# A helical minibinder against an outer membrane β-barrel domain

A phenylalanine near the end of the target's sequence offers a broad aromatic face, and both helices of the starting 65-residue binder rest against it. The target is an outer membrane protein β-barrel domain-containing protein from the Bacteroidota/Chlorobiota group. All structures and binding effects here are computed predictions, not measurements.

Target: MKKSLLMLFTILLISNVNAQEEEKYSKVDFALEGMAGIAFGKNFTSFNVGGPSLLLNVNQKVKIGFGALPSFYIRDGKTGAKLGVAPRLDIKNWVFFVPFYHFDTTDEWLWSVGVGYKFHKK

Starting binder: MSIAEIMLEFFEQLLEMSVELLRELSSSSSDGGSSSSDDREDALFFLKSVLANYEAFLEEFLDDD

In silico complex, binder last:
Amino acid sequence: MKKSLLMLFTILLISNVNAQEEEKYSKVDFALEGMAGIAFGKNFTSFNVGGPSLLLNVNQKVKIGFGALPSFYIRDGKTGAKLGVAPRLDIKNWVFFVPFYHFDTTDEWLWSVGVGYKFHKK
Amino acid sequence: MSIAEIMLEFFEQLLEMSVELLRELSSSSSDGGSSSSDDREDALFFLKSVLANYEAFLEEFLDDD
């Protein structure tokens, strides 16, 4: 049962990655990593998960980059979902990021600071 | 509480909140315009992202036995 479920989900994940494009092995990684994170800004709290990212390998345990950060947020007592864009610094499994969110109604950028923990990635 | 248990609760809570948000956006009458459509797309993308991340979490921790 556990093995069959894992196989099915693995096939779905591989299909998503393979359907995007051919893999490229270099110092720059395109990554779709699992992550759980939290960020804070002015009257703003968000809970973040991993999204597509572009990371440079600085050394064996440090990466820097930029990525999309799918987020559930609470702003001024209102909840919502928004895709943030964040410069990020990965140190082993820890991720430190500065997510930016653009709110069309007020035509403003909101920035926040957060930390996350990624799984299965170096 | 272990890190694994904290993350499990984190993802389960996010799933529930995402579904509730989508339900709210689908039935809301206060926003019958295009901004409601954009909010629904954002919420749906987040839900899909949570599911992908939850599976990656389970794969990591279930395969660690």

That phenylalanine is Phe119, and the site extends across neighboring strands to Phe47, Pro70 and Phe72. Replacements are always in the binder, and each round is compared with the working design, the best so far.

## Round 1: M7I+D42Q+A56I+E60Y

After M7I+D42Q+A56I+E60Y, the binder is predicted to gain affinity. On helix 1, Ile7 keeps methionine's contacts with target Tyr117 and Phe119 and adds Ala36. On helix 2, Ile56 reaches beyond Phe119 to target Gly34, His120 and Lys121. Tyr60 trades glutamate's hydrogen bond to target His120 for a backbone bond to Lys122. Broader nonpolar coverage plausibly outweighs losing Asp42's salt bridge to target Lys82. All four replacements enter the working design.

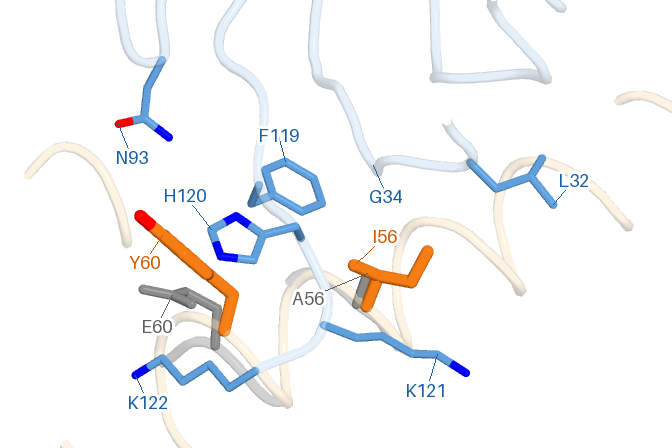
E60Y and A56I beside target Gly34, Phe119, His120 and Lys122, with old side chains gray, new ones orange and target residues blue. Only one of the repeated predictions is pictured each time, with dashes for its possible hydrogen bonds; the discussion ignores those that don't recur across predictions.

## Round 2: F10M+L14M+F45Y

The F10M+L14M+F45Y variant is expected to bind about equally well. Met10 gives up target Phe47 but touches Gly37, Met14 shifts from target Phe72 to Val49, and Tyr45 stays against target Pro70. Flexible methionines seem to redistribute the packing without improving it. The working design stands.

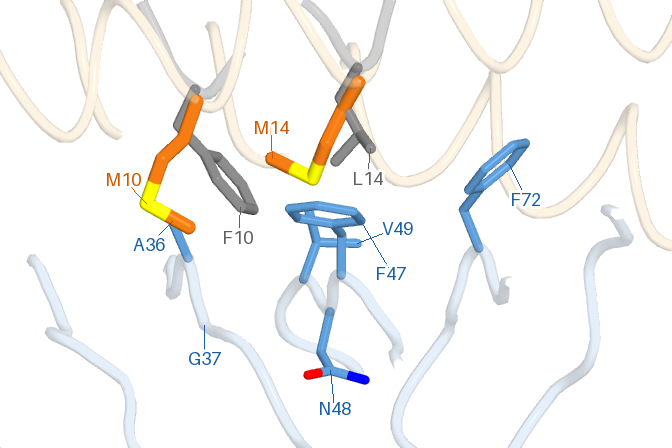
F10M and L14M near target Ala36, Gly37, Phe47, Val49 and Phe72.

## Round 3: F11G+D64Y

F11G+D64Y is classed as reducing predicted affinity. Glycine removes the ring that meets target Phe119 and may also loosen helix 1. In the tail, Tyr64 finds no lasting partner, where aspartate only grazed target Lys122. Neither is kept.

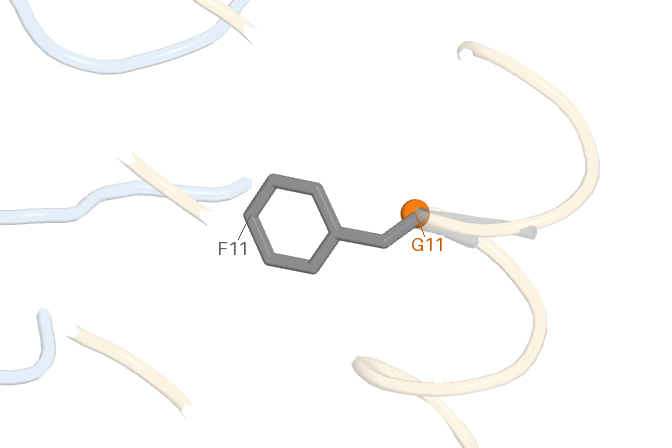
F11G, with the old binder laid onto the new pose and no target residue close enough to draw.

## Round 4: L21H+F45M+F57K+D63P

With L21H+F45M+F57K+D63P, modelled affinity falls sharply. His21 keeps target Phe72 and Gly80 but loses Ala81, and Met45 leaves target Pro70 for Leu83. Lys57 still meets target Phe119, while Pro63 makes no steady contact. Polar groups on nonpolar surface probably contribute to the loss, and the set is discarded.

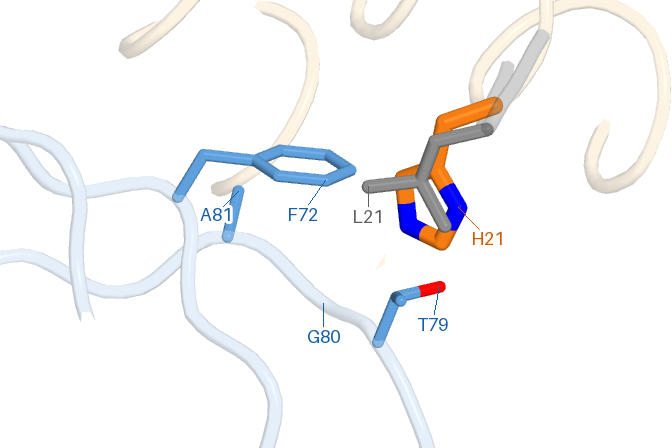
L21H beside target Phe72, Thr79, Gly80 and Ala81.

## Round 5: L14F+L21I+Q42R+I56T

L14F+L21I+Q42R+I56T is thought to leave the binder far less able to bind. No reliable complex emerges, so the new contacts are unknown. The set disturbs Leu14 and Leu21, both against target Phe72, and puts polar threonine beside target Phe119, but no single cause can be assigned. The working design is unchanged.

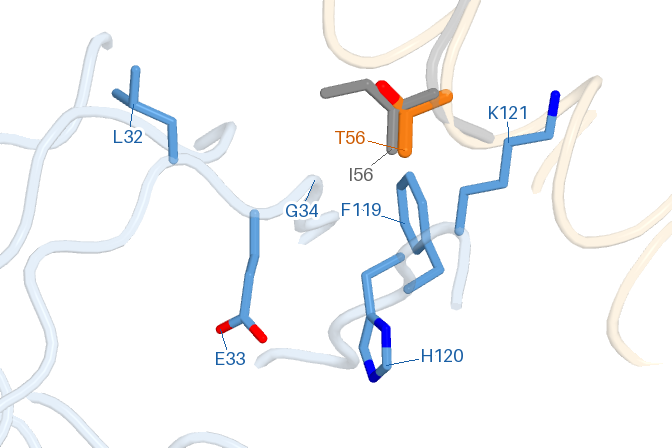
I56T near target Gly34, Phe119, His120 and Lys121.

## Round 6: I3L+E24R+D63G

I3L+E24R+D63G counts as affinity-enhancing in the prediction. Glu24 hardly reached target Thr79, whereas the longer Arg24, a good hydrogen-bond donor, bonds to its side chain and backbone. This is the likeliest source of the gain, since Leu3 simply preserves contact with target Tyr117 and Gly63 still only brushes target Lys122. All three are carried forward.

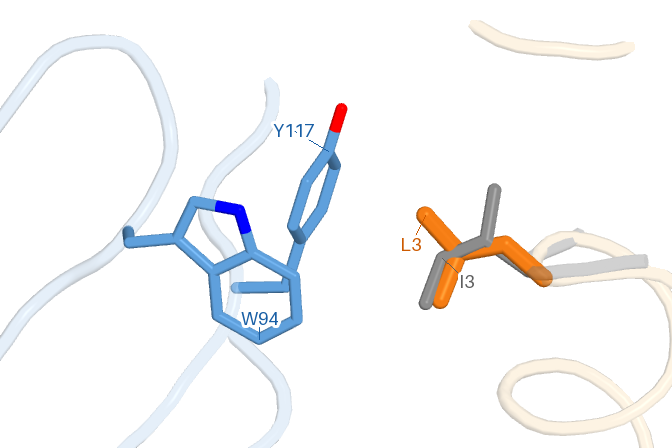
I3L beside target Trp94 and Tyr117.

## Round 7: M17S+V50A+Y60F+D65G

After M17S+V50A+Y60F+D65G, computed affinity stays about level. Ser17 still touches target Phe72, Ala50 remains marginal to target Val49, and position 65 stays free. Phe60 holds target Phe119 but loses His120 and the Lys122 bond, suggesting that the ring matters most, although new contacts from binder Phe11 and Phe46 may compensate. None is adopted.

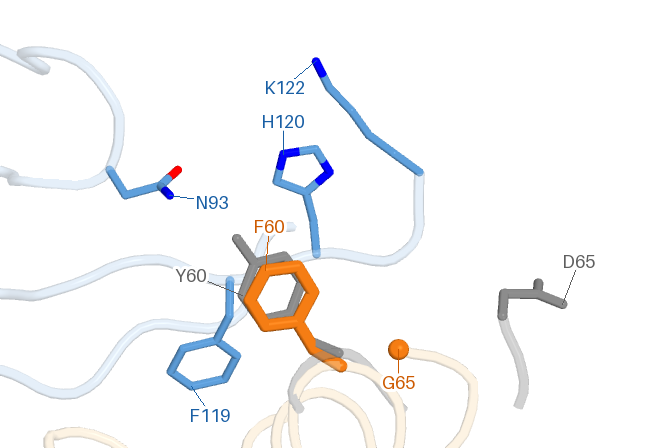
Y60F and D65G, with target Asn93, Phe119, His120 and Lys122.

## Round 8: F11Y+F46Y

The F11Y+F46Y variant is predicted to bind less well. Both rings keep their partners, and Tyr11 and Tyr46 hydrogen-bond to the target backbone at Met35 and Phe47, respectively. Binder Leu14, however, loses target Phe72. Burying a hydroxyl costs hydration, which these bonds may not repay. Both phenylalanines stay.

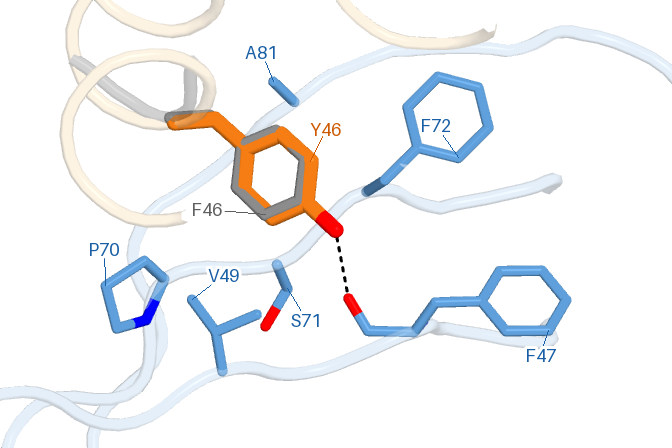
F46Y among target Phe47, Pro70, Ser71, Phe72 and Ala81.

## Round 9: I7V+G63D

I7V+G63D falls among the affinity-reducing changes in the model. The shorter Val7 touches target Phe119 instead of Ala36 and Tyr117, and may fill the space less well. Asp63 has no steady partner, and binder Tyr60 loses its bond to target Lys122. The pair is dropped.

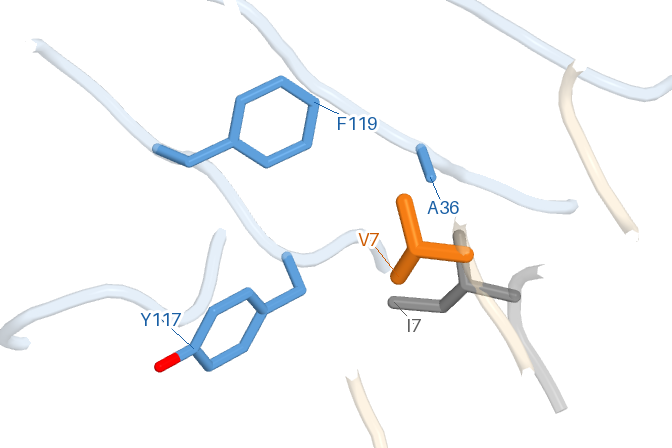
I7V near target Ala36, Tyr117 and Phe119.

## Round 10: L14F+A43S+S49F

With L14F+A43S+S49F, a large loss of affinity is expected, and the binder cannot be placed with confidence. Phenylalanines may crowd the spaces that Leu14 fills by target Phe47 and Phe72, and Ser49 by target Pro70; Ala43 was peripheral. L14F also appears in round 5, which makes it suspect without isolating it. Nothing is retained.

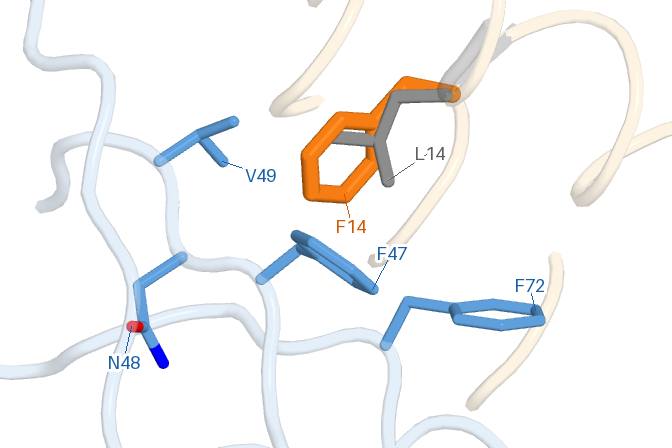
L14F near target Phe47, Val49 and Phe72, with the variant laid onto the earlier design's pose.

## Round 11: F11L+L21Y

F11L+L21Y is thought to weaken binding. Leu11 only skims target Phe119, apparently too small to substitute for the ring. Tyr21 keeps leucine's partners, but binder Ile7, Leu14 and Arg24 each lose contact, hinting that helix 1 sits less snugly. The working design stands.

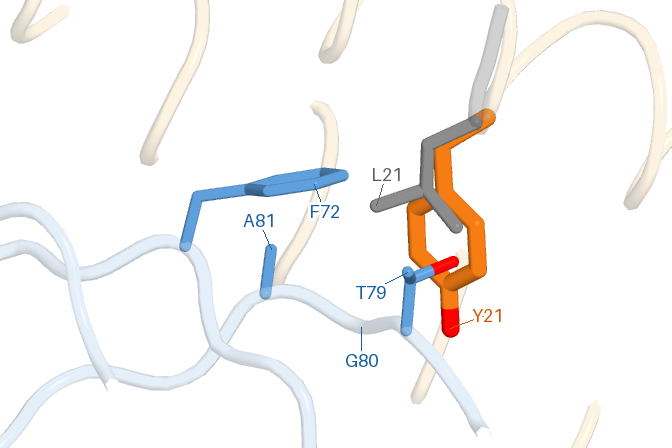
L21Y beside target Phe72, Thr79, Gly80 and Ala81.

## Round 12: N53F+Y60S

N53F+Y60S is classed as strongly reducing predicted affinity, with no dependable binding arrangement. Phenylalanine cannot reproduce Asn53's hydrogen bonds to the backbone of target Met35 and Gly50, and serine removes the ring lying against target Phe119. Either could be responsible, and both are discarded.

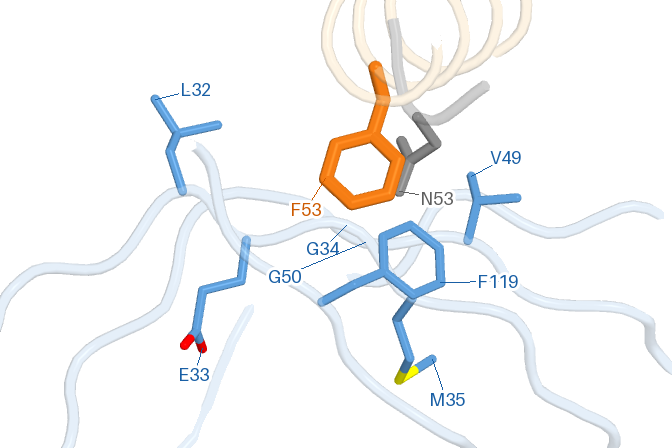
N53F near target Met35, Val49 and Gly50, with the variant laid onto the earlier design's pose.

## Round 13: I7R+F61D

After I7R+F61D, predicted affinity drops steeply. Arg7 exchanges target Ala36 and Tyr117 for Phe119, Asp61 loses phenylalanine's contact with Phe119, and binder Leu3 slips off Tyr117. Charged groups seem ill suited to this nonpolar patch. Neither is kept.

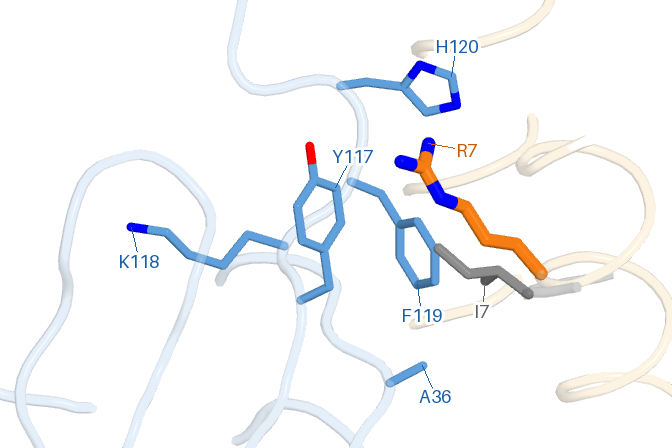
I7R near target Ala36, Tyr117 and Phe119.

## Round 14: L21R+I56P+D65F

The L21R+I56P+D65F variant is expected to bind much less well. Arg21 retains only target Gly80, Pro56 retains only target Gly34, and Phe65 finds no partner. Both helices thus lose packing against aromatic residues, and proline probably distorts helix 2. The set is dropped.

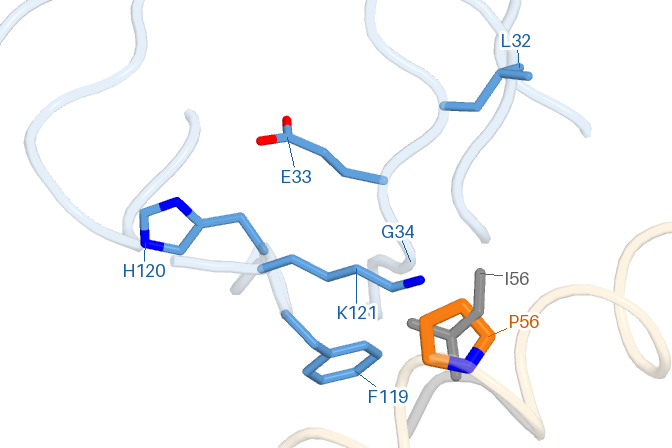
I56P near target Gly34, Phe119, His120 and Lys121.

## Round 15: F10Y+L62Y

F10Y+L62Y registers as affinity-enhancing in the computation. Tyr10 preserves the ring's contacts with target Ala36, Gly37 and Phe47 and adds hydrogen bonds to the backbone of Gly37 and Asn48. Position 62 stays off the target, so this hydroxyl is the probable, though not isolated, cause. Both join the working design.

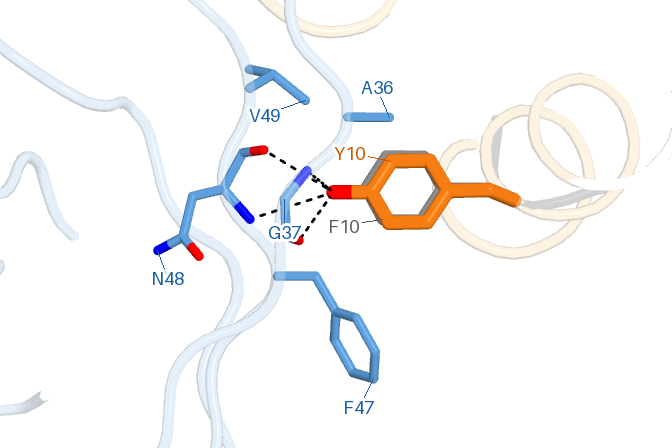
F10Y beside target Ala36, Gly37, Phe47 and Asn48.

## Round 16: I56L+F61L

With I56L+F61L, the binder is predicted to lose affinity. Leu56 keeps target Phe119 but loses Gly34, His120 and Lys121, suggesting that branching matters as well as size. Leu61 loses phenylalanine's contact, now with target Tyr117. Neither is adopted.

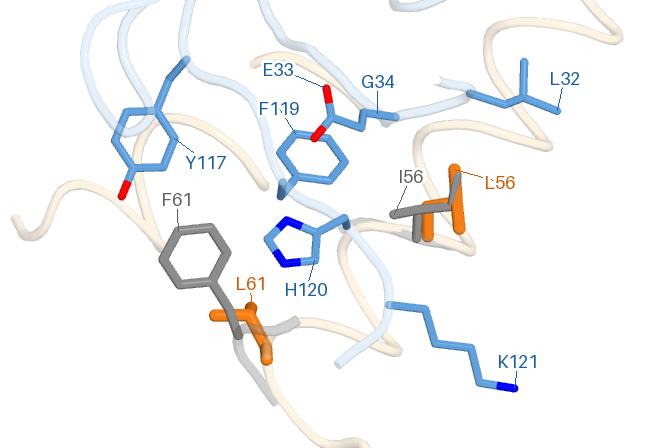
I56L and F61L near target Gly34, Tyr117, Phe119 and His120.

## The final design

The best design comes from round 15 and carries I3L+M7I+F10Y+E24R+D42Q+A56I+E60Y+L62Y+D63G. It is predicted to bind far better than the start, through a confidently modelled interface.

Final binder: MSLAEIILEYFEQLLEMSVELLRRLSSSSSDGGSSSSDDREQALFFLKSVLANYEIFLEYFYGDD

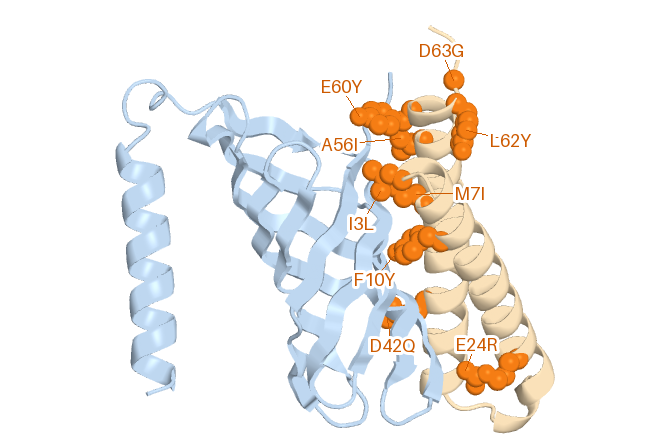
The final complex, with the target pale blue, the binder pale orange and side chains that differ from the start as orange spheres.

## What the target asks of a binder

The predictions favor close nonpolar coverage of two regions, though grouped replacements leave individual contributions uncertain. Around target Tyr117 and Phe119, they favor isoleucine at binder positions 7 and 56, phenylalanine at 11, 57 and 61, and an aromatic ring at 60. Across target Phe47, Pro70 and Phe72, they favor Leu14, Leu21 and Phe46.

Polar groups are favored at particular sites: binder Tyr10 and Asn53 against the target backbone, and Arg24 at target Thr79. A new hydrogen bond is no guarantee, as the tyrosines at 11 and 46 show. The predictions argue against charge in the nonpolar patches, smaller side chains at 7 and 11, extra bulk at 14 and 21, and proline within helix 2.